A tryptophan on a β-strand was the landmark of this site on a type II toxin-antitoxin system PemK/MazF family toxin from Actinomycetota. The binder was an antibody Fv, numbered sequentially along each chain. All structures and binding outcomes here came from computation, and none was measured.

Target sequence: MRGELQWAEFVHDDGTVKRRPVLELSALELTAPFVVPATTTVRGLPSEVSLAGYGVRGVLNTLAAGPIRRDSLVEVIGFVDQPLLDEVCAALAWTTGCR

Starting antibody: VH: QVQLVQSGAEVKKPGSSVKVSCKASGGSYNLDVVGWVRQAPGQGLEWVGSVNTPLRSRNYARKFQGRVTITADKSSNIAYMELTSLRFEDTAVYYCARGYLFTILVSGSSDDDDEEVWGQGTTVTVSS VL: QSALTQPPSASGSPGQSVTISCTGTYNFILDDDYLSWYQQHAGKVPKLMIFELNKRPSGVPDRFSGSKSGNTASLTVSGLQAEDEADYYCSSFDTRKLRVVFGGGTKLTVL

In silico complex, binder last:
Amino acid sequence: MRGELQWAEFVHDDGTVKRRPVLELSALELTAPFVVPATTTVRGLPSEVSLAGYGVRGVLNTLAAGPIRRDSLVEVIGFVDQPLLDEVCAALAWTTGCR
Amino acid sequence: QVQLVQSGAEVKKPGSSVKVSCKASGGSYNLDVVGWVRQAPGQGLEWVGSVNTPLRSRNYARKFQGRVTITADKSSNIAYMELTSLRFEDTAVYYCARGYLFTILVSGSSDDDDEEVWGQGTTVTVSS
Amino acid sequence: QSALTQPPSASGSPGQSVTISCTGTYNFILDDDYLSWYQQHAGKVPKLMIFELNKRPSGVPDRFSGSKSGNTASLTVSGLQAEDEADYYCSSFDTRKLRVVFGGGTKLTVL
């Protein structure tokens, strides 16, 4: 649900499976929820939101935000608070040009 | 620089409980993200459990489910591990740790060079 | 019964290289992001030597290196020195179950 940080499974071109944290933003229950992936590749852009306050290395990258199949979400990691969700929404507004 | 100082050795009877403390000092770091590892005499390292309080996440090794509680007090900067229904095989040195394995990682940049910090260990002996 | 299997012992002479293996078992797949190695001298606390497969924390000599092939990780200690005699543990994190796993440990003897 919205505010859940979850492990998402991604299949690489060589068939290997890698898990990456994603934050669910969708306000409604969807079969293809809208998520923001986390990465440790930090570029210092306004599109990025730090997770350091939650004991997670790296940033949420709104440049990679989008829908994901719900069956790719394999495990709940934890929950973030409304202030972080507000930061992510602001970063996403910057990313999309919606000021 | 962060140091982790644990409470002193304990001798307990089977069926009782033990509560080990771990206090962080130095800097502004809190023990709201902490792991606990034990080592029985002559044996290897064994993960007991971890807590990430900001993320509201707690994970315990299967063999300790229902017997262990790990907590952290932000105001005092002290973490605790409580183990109940003690058995002879719970005799071990118990370590608290903060660092790499107890922080969720995403692959990428090496900007972080966090030193992993371990407490000195607390010997718990279960004896009748 | 660990999901990570290590040989119980390894040995080498000063100046040689020694490799310690760590293999995922029970269908446990090693993840580069969480693959770590610890050194523990007798009576001391464990020390992180390698993280994220092949990265060294500050202060760890570059003669310690990590690698992986298939589902087997390796710690290589080159230029072996007497102070390298210790127990070595591999460690990983099960991202599906949110659980830390340690290997059974390898006692490295310097002859």

At the start, that tryptophan, target W7, lay against CDR-H3, CDR-L1 and CDR-L3. CDR-H3 also reached target R57 and T40, while CDR-H2 met target Y54 and the strand around I77. Each design was built on the current lead, initially this antibody, and compared with it.

## Design 1: light-chain F93Y and L98Q

In CDR-L3, F93Y replaced a residue that only grazed target W7, and L98Q replaced one that rested against it. The variant was predicted to bind more tightly and became the current lead.

Both new side chains packed against W7, and Q98 also hydrogen-bonded to target E75 and the backbone of V76. Fuller packing and added polar contacts may both have helped, but the substitutions were not tested separately.

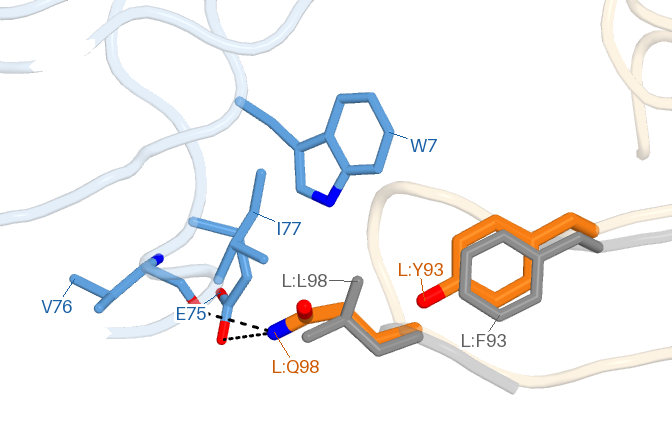
Light-chain L98Q and F93Y near target W7, E75 and V76, with old side chains gray, new ones orange and target residues blue. Dashes in these pictures mark polar contacts in a single prediction; the discussion ignores those that don't recur across predictions.

## Design 2: heavy-chain S107P

S107P replaced a CDR-H3 serine that made a backbone hydrogen bond with target T40. Modelling showed a gain in binding, and the substitution was carried forward.

The proline lay against target R20 and made a backbone hydrogen bond with it. Heavy-chain T103 gained contact with target V56 and R57, although heavy-chain G108 lost its bond to T40. Proline restricts the backbone and may have favored the loop's bound shape.

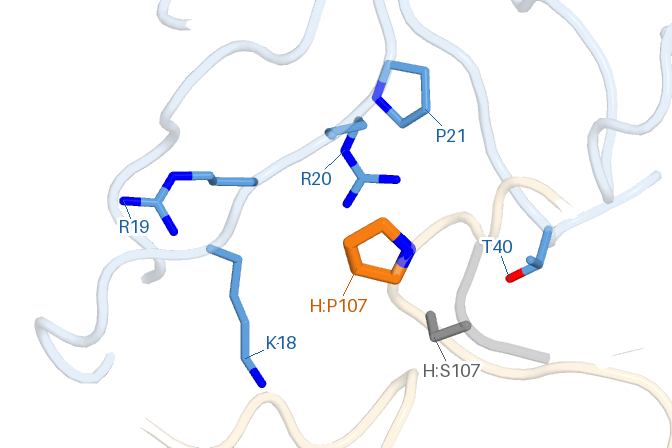
Heavy-chain S107P with target R20, P21 and T40.

## Design 3: heavy-chain V106Q and light-chain D32Y

V106Q changed a CDR-H3 valine nestled among target P21, A38, T39, T40 and R57. D32Y changed a CDR-L1 residue with no lasting target contact. Predicted affinity declined, so neither was kept.

Q106 retained those neighbors except R57, heavy-chain P107 came away from target R20, and Y32 found no steady partner. A long polar side chain may have fitted the niche less well than valine, though D32Y could also have contributed.

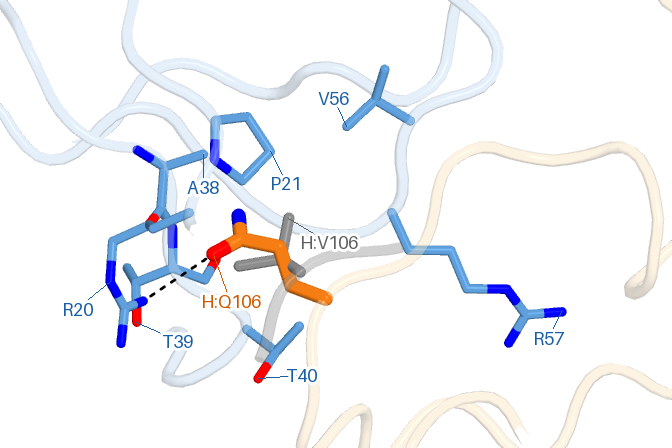
Heavy-chain V106Q among target P21, A38, T39, T40 and R57.

## Design 4: light-chain R96S

R96S removed a CDR-L3 arginine that formed a salt bridge with target E9 and touched V74 and the like-charged R19. Predicted binding was on par with the current lead, which stayed in place.

The serine only brushed target R19 and E75. Relief from repulsion may have offset the lost salt bridge, a reminder to judge a charge by all its neighbors.

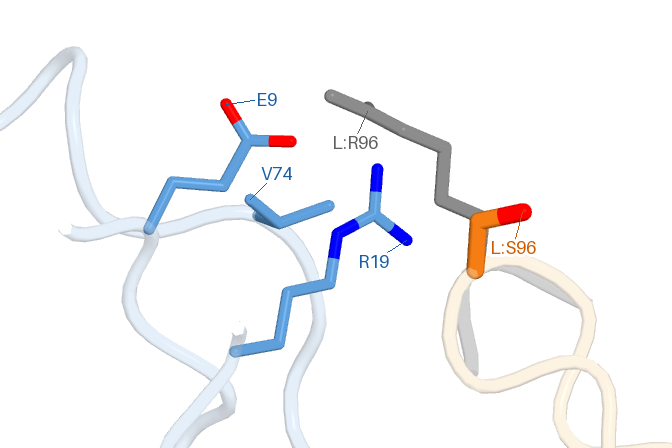
Light-chain R96S near target E9, R19 and V74.

## Design 5: heavy-chain G108K

G108K put a lysine in CDR-H3 where glycine had scarcely reached target T40. The computed result was a loss of binding, and the substitution was dropped.

The lysine brought positive charge near target R57, and heavy-chain T103 left target V56 and R57. Repulsion may have contributed, as may the loss of glycine's backbone freedom.

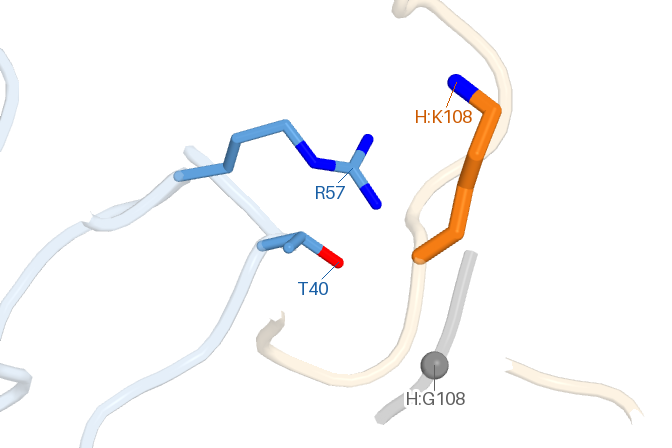
Heavy-chain G108K with target T40 and R57.

## Design 6: light-chain Q98I

Q98I replaced the glutamine that lay against target E75 and hydrogen-bonded to the V76 backbone. Expected affinity fell, so glutamine stayed.

Isoleucine still touched E75 but could not make the hydrogen bond, and several CDR-H3 contacts disappeared. Like the original leucine, it lacked a polar tip, which this strand appeared to favor.

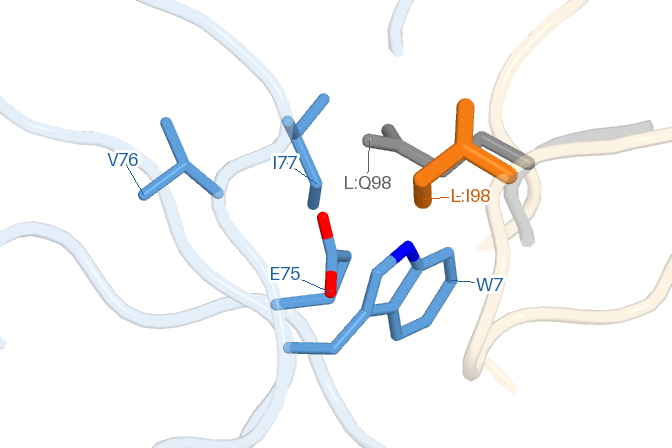
Light-chain Q98I beside target E75 and V76.

## Design 7: heavy-chain L55W

L55W enlarged a CDR-H2 leucine that packed against target L5, Y54 and V80 and shared a backbone hydrogen bond with F79. The variant was predicted to bind far more weakly and was discarded.

The model could not place it reliably, so its contacts were unknown. The indole ring may have been too large for the space leucine filled.

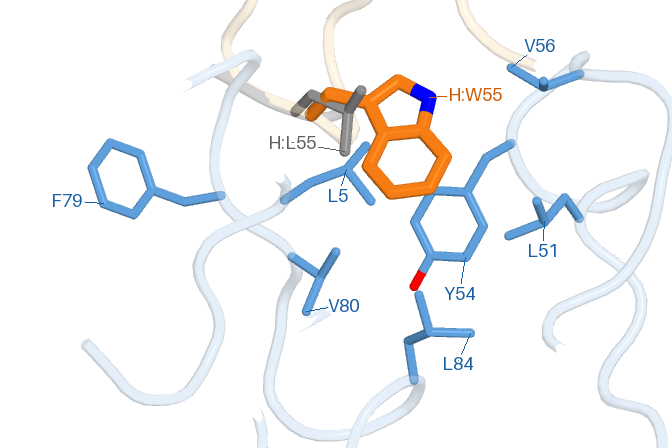
Heavy-chain L55W among target L5, Y54, F79 and V80.

## Design 8: heavy-chain S57K

S57K replaced a CDR-H2 serine that hydrogen-bonded to the backbone of target I77. Modelled binding suffered a large loss, and the current lead stood.

Lysine lay against I77 without making that bond. A short side chain probably fitted this close approach to the target backbone better.

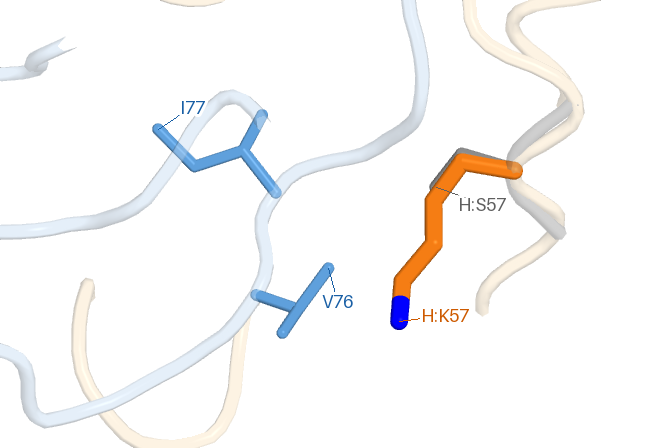
Heavy-chain S57K beside target V76 and I77.

## Design 9: heavy-chain S57Y

S57Y put an aromatic ring in place of the same serine, the partner of the target I77 backbone. Predicted affinity declined, and serine was retained.

Tyrosine also traded the hydrogen bond for packing on I77, while heavy-chain T103 lost target G55, V56 and R57. With two chemically different replacements faring poorly, size was a plausible shared cause.

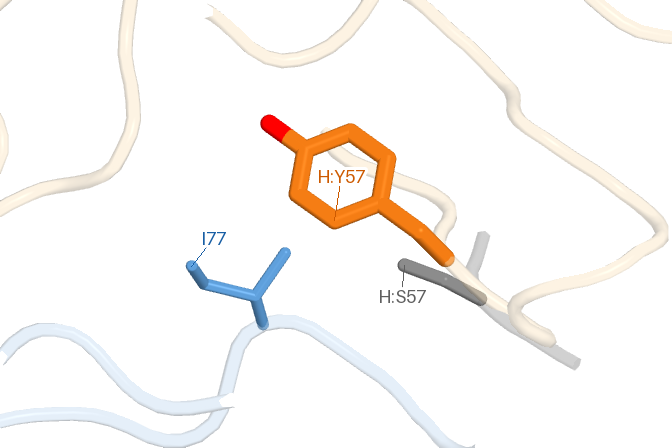
Heavy-chain S57Y beside target I77.

## Design 10: heavy-chain G99E

G99E added an acid at the base of CDR-H3, where glycine made only glancing contact with target R57. The variant was expected to bind about as well as the current lead and was not adopted.

The glutamate had no steady target contact. Salt bridges appeared from light-chain D31 and D33 to target R20 and from light-chain E52 to target R57, but heavy-chain I104 lost its backbone bonds to target G55 and R57. These shifts may have cancelled.

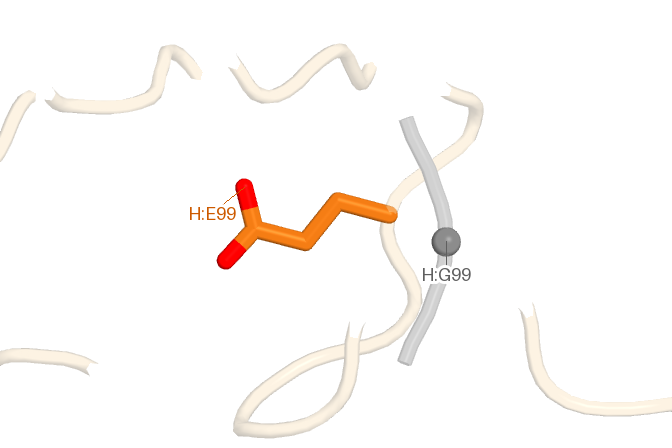
Heavy-chain G99E, with no target residue close enough to be drawn.

## Design 11: heavy-chain P54A and light-chain R96K

P54A replaced a CDR-H2 proline resting on target Y54, and R96K replaced the arginine beside target E9, R19 and V74. The modelled outcome was a loss of binding, and both were dropped.

Alanine still touched Y54, while lysine lost the salt bridge and barely reached R19 and E75. Since serine had been tolerated at light-chain 96, suspicion fell on the lost proline, but neither substitution was tested alone.

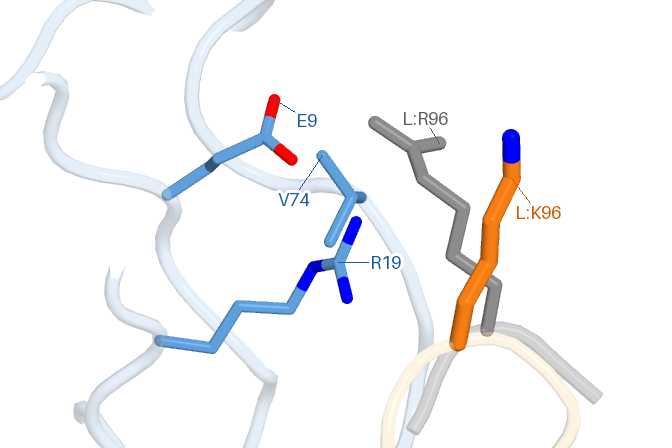
Light-chain R96K near target E9, R19 and V74.

## Design 12: light-chain T95D and R96Y

T95D changed a CDR-L3 threonine that touched target W7 and hydrogen-bonded to R19, while R96Y removed the partner of target E9. Predicted affinity dropped steeply, and the pair was rejected.

D95 touched W7 and formed a salt bridge with R19, and Y96 lay against R19. These contacts did not explain the drop. Burying an acid beside W7 or crowding the loop with tyrosine were possible causes.

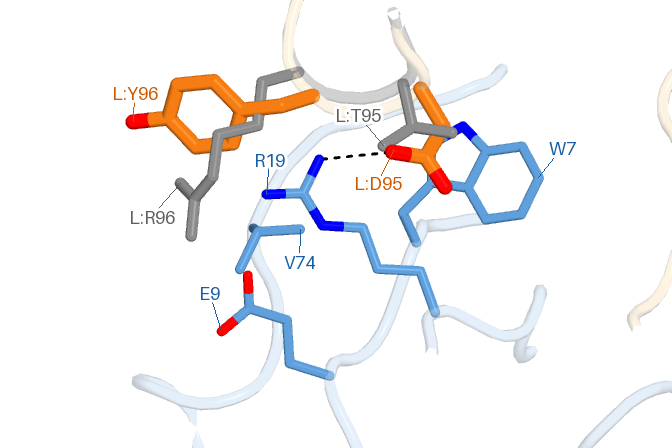
Light-chain T95D and R96Y with target W7, E9 and R19.

## Design 13: heavy-chain N52H

N52H replaced a CDR-H2 asparagine that hydrogen-bonded to the backbone of target Y54. Predicted binding was far weaker, so asparagine remained.

Histidine made only slight contact with target Y54 and G55. Although it can form hydrogen bonds, its ring probably could not reproduce the amide's geometry.

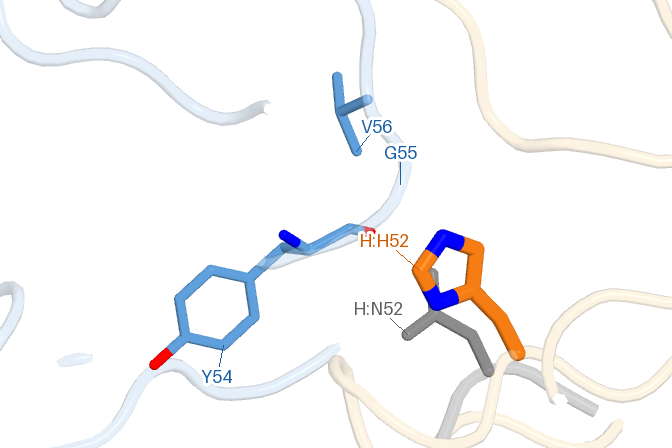
Heavy-chain N52H near target Y54 and G55.

## Design 14: heavy-chain L105P

L105P replaced a CDR-H3 leucine that lay against target R57. Computed binding showed a gain, and this design became the current lead.

The proline packed against target W7 instead. Target R57 gained a hydrogen bond from heavy-chain S110 and a salt bridge from light-chain E52, and light-chain Y34 bonded to the target R19 backbone. Heavy-chain S57 lost its bond to target I77, suggesting that bond was dispensable. Proline may have stiffened the loop while opening R57 to polar partners.

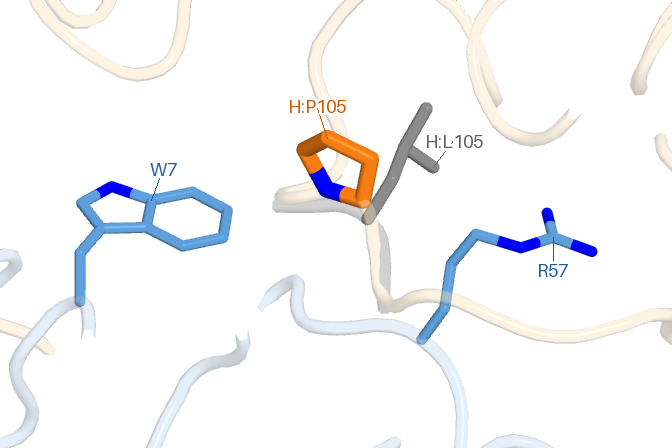
Heavy-chain L105P with target W7 and R57.

## Design 15: heavy-chain G108A

G108A added a methyl group to the CDR-H3 glycine, which by then made a backbone hydrogen bond with target T40. Predicted affinity declined sharply, and glycine was kept.

Alanine preserved that bond, but heavy-chain D114 lost its salt bridge with target R57. As lysine had also fared poorly, the loop probably needed a shape or tight fit that glycine allowed.

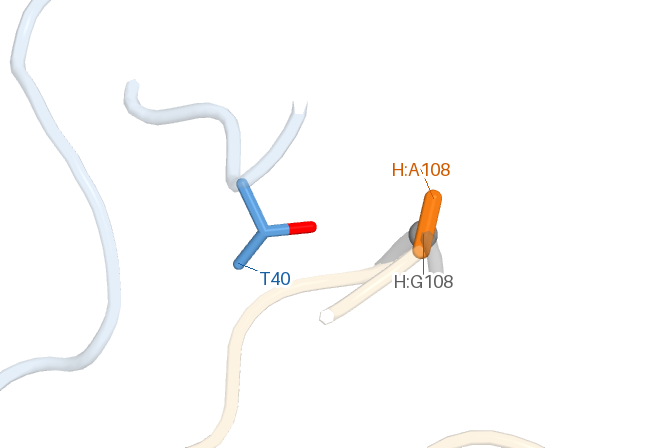
Heavy-chain G108A beside target T40.

## What the predictions favor

Design 14 was the best overall, carrying light-chain F93Y and L98Q and heavy-chain S107P and L105P. It was predicted to bind far better than the starting antibody, with a confidently modelled interface.

Final antibody: VH: QVQLVQSGAEVKKPGSSVKVSCKASGGSYNLDVVGWVRQAPGQGLEWVGSVNTPLRSRNYARKFQGRVTITADKSSNIAYMELTSLRFEDTAVYYCARGYLFTIPVPGSSDDDDEEVWGQGTTVTVSS VL: QSALTQPPSASGSPGQSVTISCTGTYNFILDDDYLSWYQQHAGKVPKLMIFELNKRPSGVPDRFSGSKSGNTASLTVSGLQAEDEADYYCSSYDTRKQRVVFGGGTKLTVL

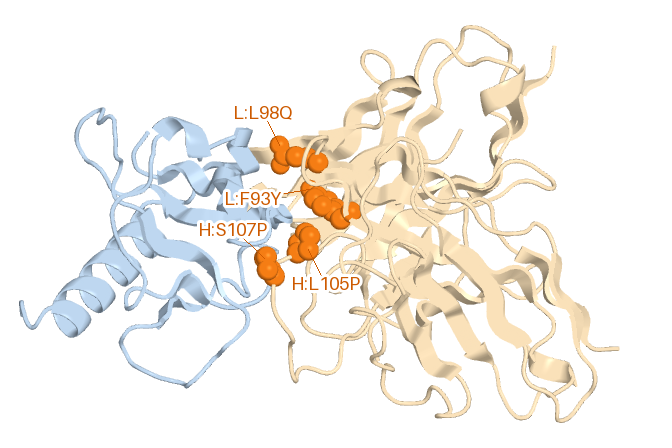
The final complex, with the target pale blue, the binder pale orange and side chains that differ from the start as orange spheres.

The predictions favored surrounding target W7 with heavy-chain I104 and P105 and light-chain Y93, T95 and Q98, the last also offering an amide to the target V76 backbone. In CDR-H3, they favored prolines at 105 and 107, a compact valine at 106 and glycine at 108. Target R57 was met by acidic and hydroxyl partners: light-chain E52 and heavy-chain D114 and S110.

In CDR-H2, the preferred residues were asparagine at 52 for the target Y54 backbone, leucine at 55 for the hydrophobic patch by target L5, a small serine at 57 and, less certainly, proline at 54. The changes to avoid were bulkier residues at heavy-chain 52, 55 and 57, a side chain at heavy-chain 108 and loss of the polar tip at light-chain 98. Extra salt bridges were no guarantee of better predicted binding.